The binder covered a largely hydrophobic surface of an ABC transporter domain-containing protein, formed by an exposed β-strand, a neighbouring helix and nearby loops. All structures were computed, and every effect on binding was inferred from those models rather than measured.

Target sequence: MVFQGFNLLSRRTVYGNVALPLEIAGVAKAEIPARVERLLALVGLEHLRDRYPSQISGGQKQRVGIARALANNPDVLLSDEATSALDPETTHNILALLRDINRKTGVTVVMITHQMEVVRERA

Starting binder sequence: MREEALRRLLEFLLRLYEEARRRGRFEISSSENARVYVDPNHASISAEGDDPATITVRVDGRQVNEIFIFGPDFEVELRRQ

In the starting model, binder strand 5 paired with target V109, M111 and T113 through backbone hydrogen bonds. Binder F68 and F70 faced the target helix spanning L95 to N102, while binder helix 1 lay against target M1, V76, V110 and I112. Each step modified the best design so far, the incumbent.

The first step, N to L at position 65 in strand 5, left predicted binding about the same. Asparagine had hydrogen-bonded to target H114 and the T113 backbone, whereas leucine packed against I112 and H114. Binder L9 and F12 also lost their target contacts, so the new packing may only have offset the losses.

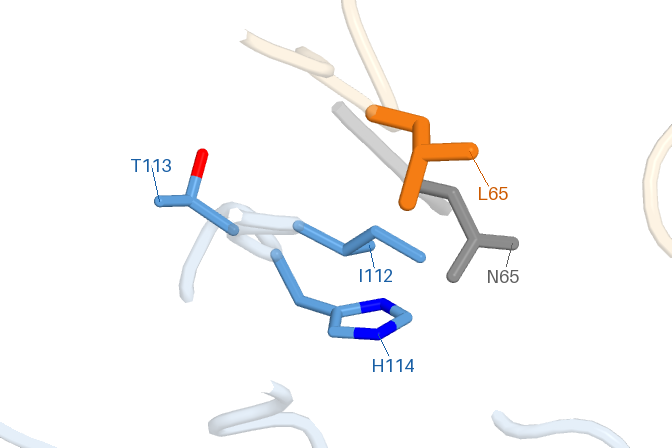
N to L at position 65 beside target I112, T113 and H114, with the old side chain gray, the new one orange and target residues blue. Throughout, dashed lines are the polar contacts of just the one model drawn; the description keeps to bonds found in a majority of the models.

Substituting F to L at position 12 in helix 1 also made little difference to the prediction. Both side chains rested on target I112, suggesting that this contact did not require an aromatic ring. The starting design remained the incumbent.

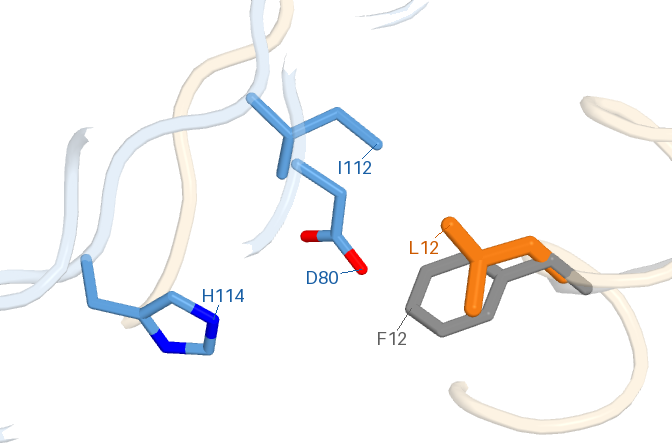
F to L at position 12, with target D80, I112 and H114.

The next step combined R to V at position 2 in helix 1 with Q to E at position 63 in strand 5, and came out ahead in the prediction. Arginine had packed on target V76; the compact valine lay against D75 and T108 instead. Glutamate made fuller contact with target Q115 than glutamine had, but brought a like charge near E117. Binder F68 gained packing on target T113, and L9 lost it on V110. Both substitutions were carried forward, their contributions unresolved.

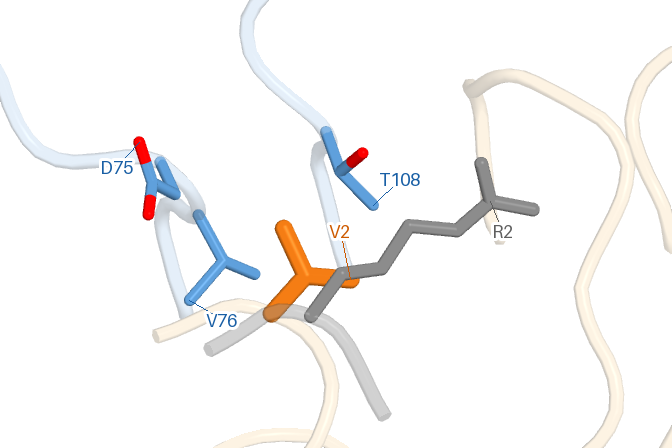
R to V at position 2, with target D75, V76 and T108.

With D to E at loop position 51 and F to W at position 70 in strand 5, the prediction stayed level. Aspartate had only grazed target R99, and glutamate found no stable partner. Tryptophan kept target R99, N102 and V109 but lost L95 and L98, so the larger ring brought no evident benefit.

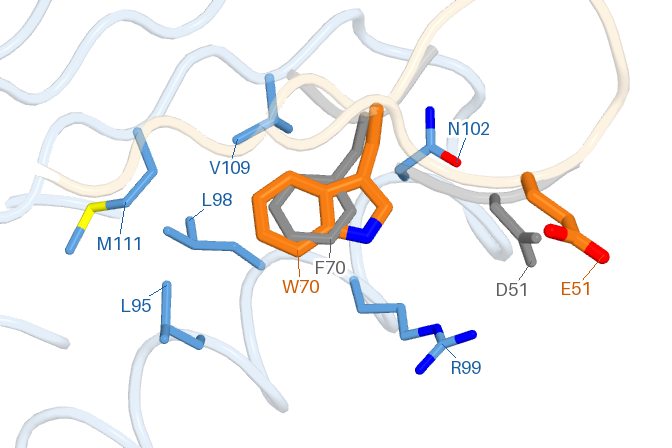
F to W at position 70 and D to E at position 51, with target L95, L98, R99, N102, V109 and M111.

A variant with I to V at position 69, F to W at position 70 and P to Q at position 72 was predicted to bind worse. In strand 5, valine still met target V110, and tryptophan retained the contacts of phenylalanine. In the following loop, glutamine lost the marginal contact of proline with target T108. These small differences did not explain the decline, though reduced bulk at 69 or a more flexible loop could have contributed.

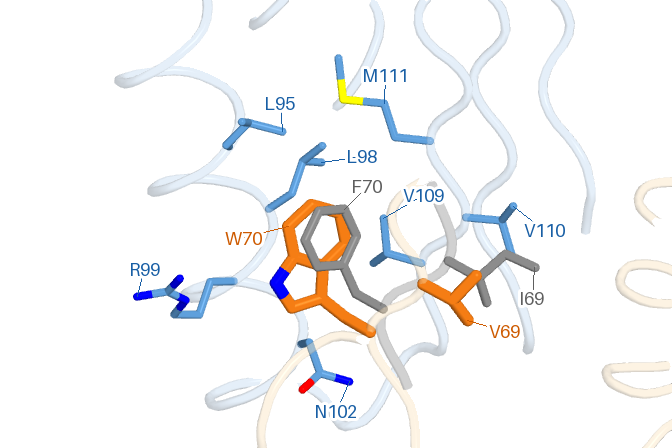
F to W at position 70 and I to V at position 69, with target L95, R99, N102, V109 and V110.

R to I at position 8 in helix 1, together with P to L at loop position 52, produced no clear predicted change. Isoleucine packed on target M1, which arginine only brushed in the incumbent, while leucine largely gave up the packing of proline on target R99. The effects may have cancelled.

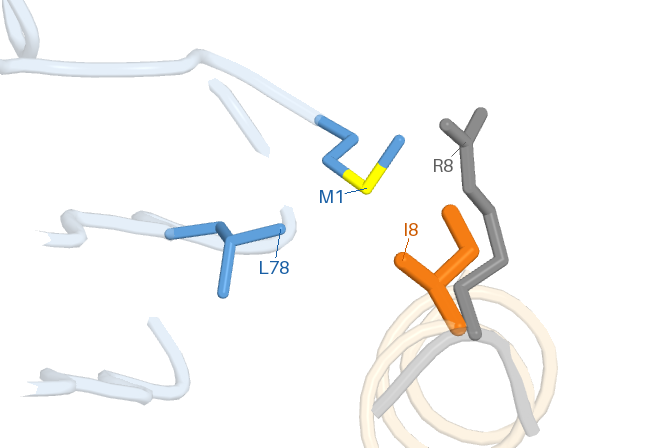
R to I at position 8 near target M1 and L78, with the old binder superposed on the new pose.

E to L at position 63, made alone, came out ahead in the prediction and entered the incumbent. Leucine made only light contact with target Q115 and M116, so added packing was an unlikely cause. Removing the negative charge near target E117 was more plausible, although the gain in the third step showed that glutamate here was not prohibitive.

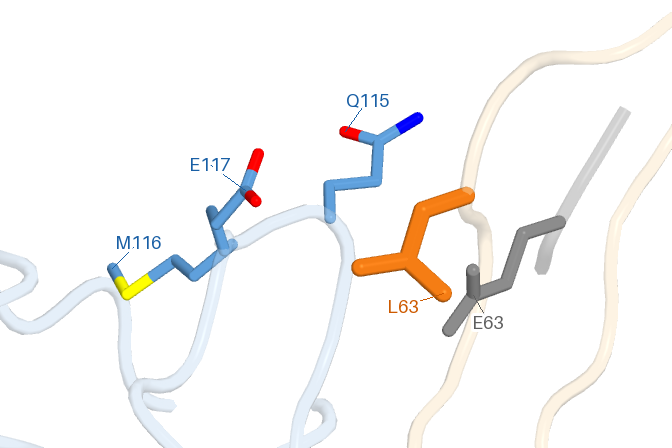
E to L at position 63, with target Q115, M116 and E117.

The strand 5 pair of E to R at position 66 and F to M at position 70 was predicted to bind better, and both were retained. Position 66 kept its backbone hydrogen bonds to target T113. Methionine, flexible and nonpolar, preserved packing on target L98, R99, N102 and V109. The backbone of binder D50 also gained a hydrogen bond to target R99, which may have helped, but neither substitution could be credited alone.

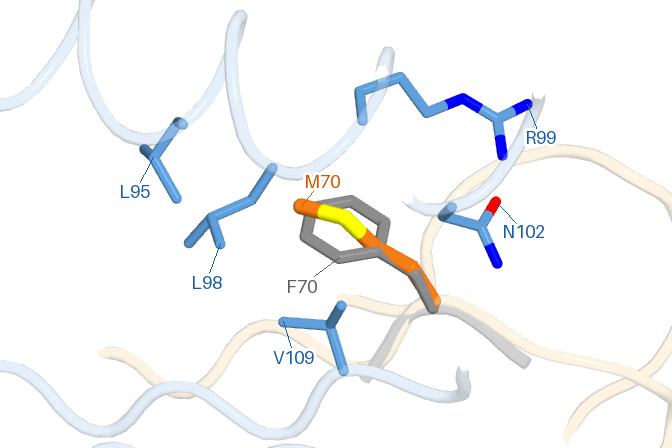
F to M at position 70, with target L95, L98, R99, N102 and V109.

When R to L at position 15 in helix 1 was tested, the design fell behind in the prediction. Neither residue contacted the target consistently, so the interface offered no explanation.

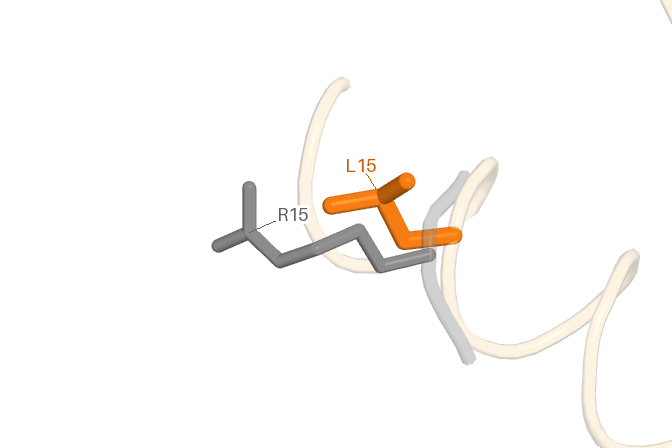
R to L at position 15, with no target residue near enough to be drawn.

P to E at position 52 with L to E at position 63 was likewise predicted to bind worse. E52 replaced the packing of proline on target R99 with a salt bridge, but the hydrogen bond from binder D50 to R99 disappeared. E63 packed on target Q115, as leucine now did in the incumbent. The salt bridge apparently did not compensate for the altered loop, the returning charge at 63, or both.

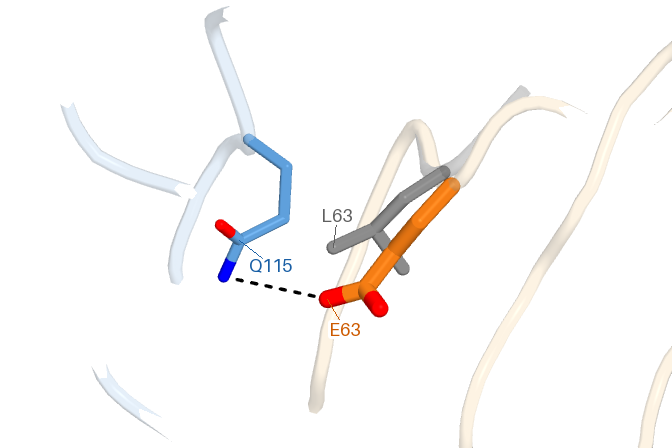
L to E at position 63 near target Q115, with the old binder superposed on the new pose.

The combination of L to V at position 9 in helix 1, N to L at position 65 and F to Y at position 68 in strand 5 came out far behind in the prediction. No reliable binding arrangement emerged, so its contacts could not be read. In the incumbent, L9 had packed on target I112, N65 had bonded to T113 and H114, and F68 had rested on L95 and T113. Leucine at 65 had been tolerated earlier, which pointed to one of the other substitutions or to their combined effect.

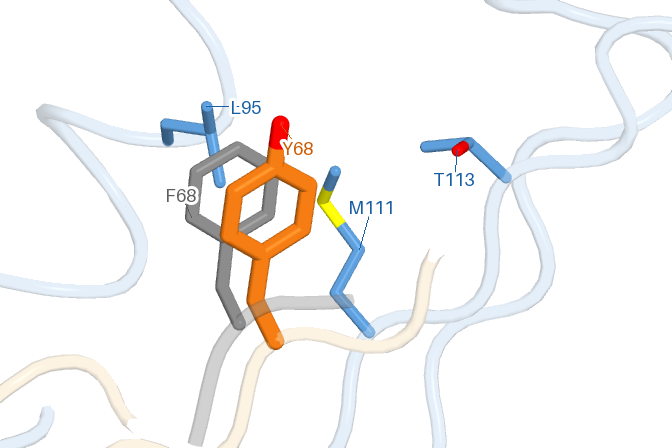
F to Y at position 68, with target L95, M111 and T113.

M to S at position 1, F to Y at position 68 and G to R at position 71 together were predicted to bind better, giving a new incumbent. The N-terminal residue remained peripheral, near target V76. Tyrosine preserved packing on target L95 and T113 and the backbone bond to M111, making it an unlikely sole cause of the preceding result. In the loop after strand 5, glycine had scarcely reached the target, whereas arginine packed against T108 and hydrogen-bonded to it. This was a plausible but unisolated source of the gain, which came despite binder I69 losing contact with target V110.

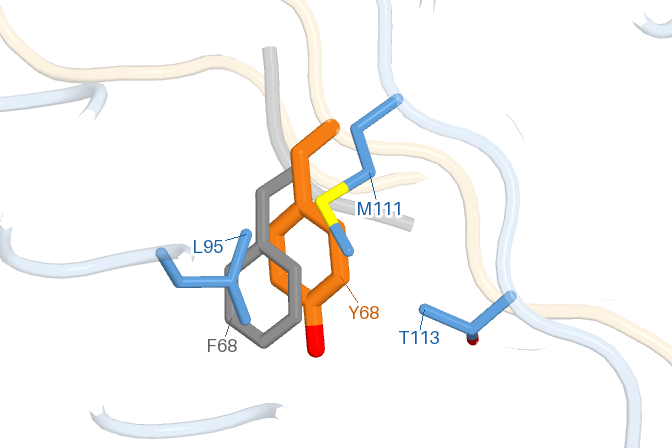
F to Y at position 68, shown against target L95, M111 and T113.

Changing L to V at position 63, R to H at position 66 and Y to L at position 68 left the prediction essentially unchanged. Valine still met target Q115, and the strands stayed paired. Histidine added packing on target R120, perhaps balancing the contacts with L95 and T113 that leucine failed to keep.

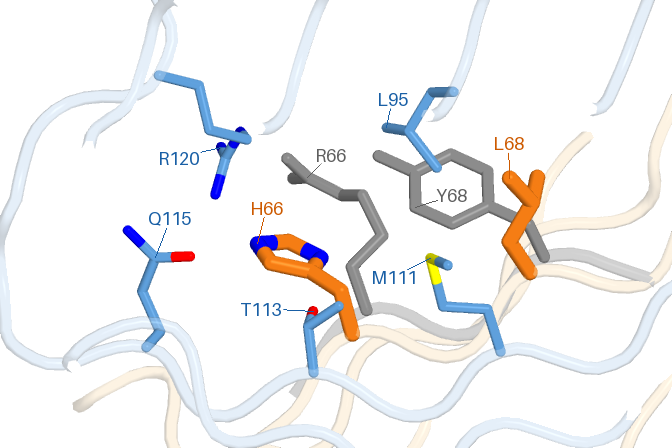
R to H at position 66 and Y to L at position 68, with target L95, M111, T113, Q115 and R120.

With V to N at position 2 and V to N at position 59 in strand 4, the binder was predicted to bind far worse. Its placement on the target became uncertain. Binder V2 had packed on target D75 and T108, while V59 had no persistent target contact. Polar asparagine may have disturbed the former site or weakened strand 4, since valine suits β-strands much better.

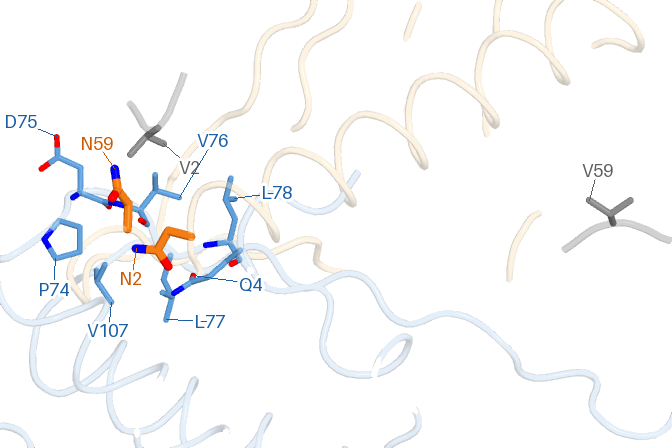
V to N at positions 2 and 59 near target D75, V76, L78 and V107, with the variant superposed on the earlier pose.

V to I at position 59 with L to E at position 63 tied with the incumbent in the prediction. Isoleucine, also β-branched, stayed clear of the target. Glutamate packed on target Q115 and now hydrogen-bonded to it, suggesting that the cost of this charge depended on context.

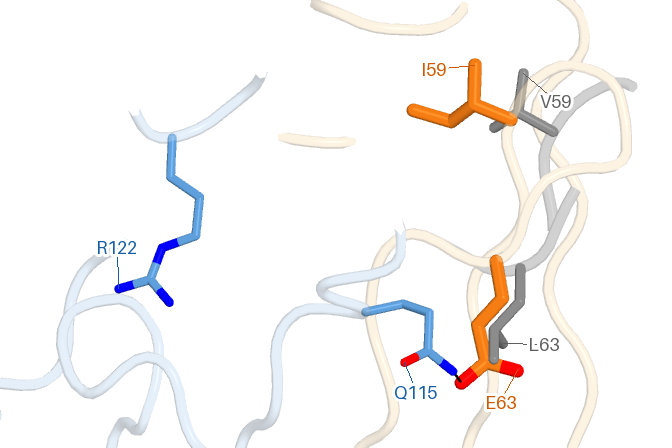
L to E at position 63 and V to I at position 59, with target Q115 and R122.

R to L at position 15 with I to V at position 67 in strand 5 had no appreciable predicted effect. Valine maintained packing on target I112. This time L15 reached target R122, which may have offset the penalty seen when it was introduced alone.

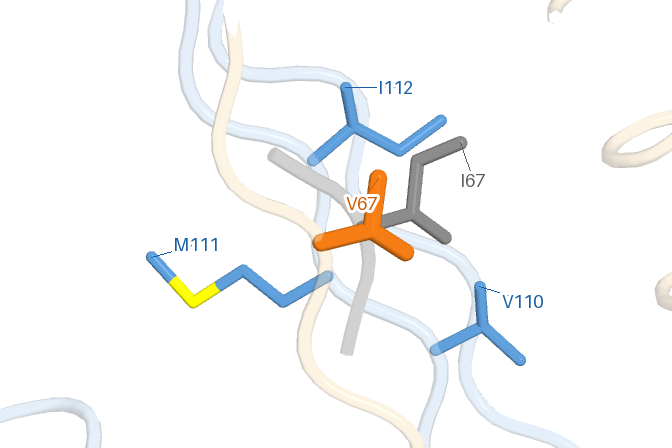
I to V at position 67, with target V110, M111 and I112.

The best design overall was the incumbent from the twelfth step, carrying S1, V2, L63, R66, Y68, M70 and R71. Its interface was modelled with confidence, and it was predicted to bind far better than the starting design.

Final binder sequence: SVEEALRRLLEFLLRLYEEARRRGRFEISSSENARVYVDPNHASISAEGDDPATITVRVDGRLVNRIYIMRPDFEVELRRQ

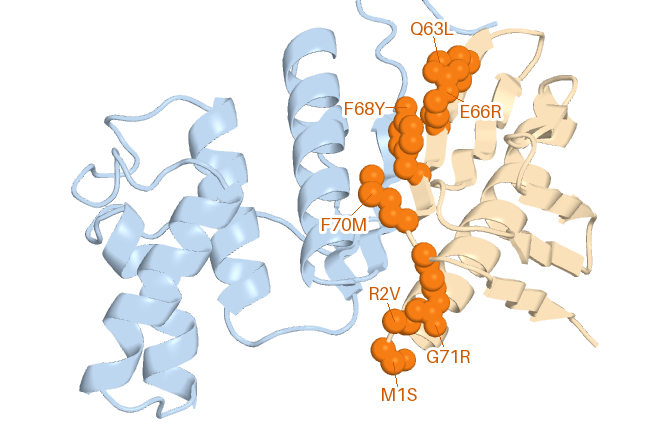
The final complex, with the target pale blue, the binder pale orange and side chains that differ from the start as orange spheres.

Overall, the predictions favored a binder strand paired through positions 64, 66, 68 and 70 with target Q115, T113, M111 and V109. Its preferred side chains were an aromatic at 68 against target L95, methionine at 70 against L98, R99 and N102, and an aliphatic residue at 67 on I112. Binder N65 supplied hydrogen bonds to target T113 and H114, although leucine could replace it in the starting design. Around the strand, the models favored binder V2 and R71 beside target T108, L9 on I112, P52 against R99, and an uncharged residue at 63 near Q115 and E117, where glutamate was only sometimes tolerated. Tryptophan at 70 and a salt bridge from 52 showed no predicted advantage. The combinations most strongly disfavored were asparagine at both 2 and 59, and valine at 9 alongside L65 and Y68.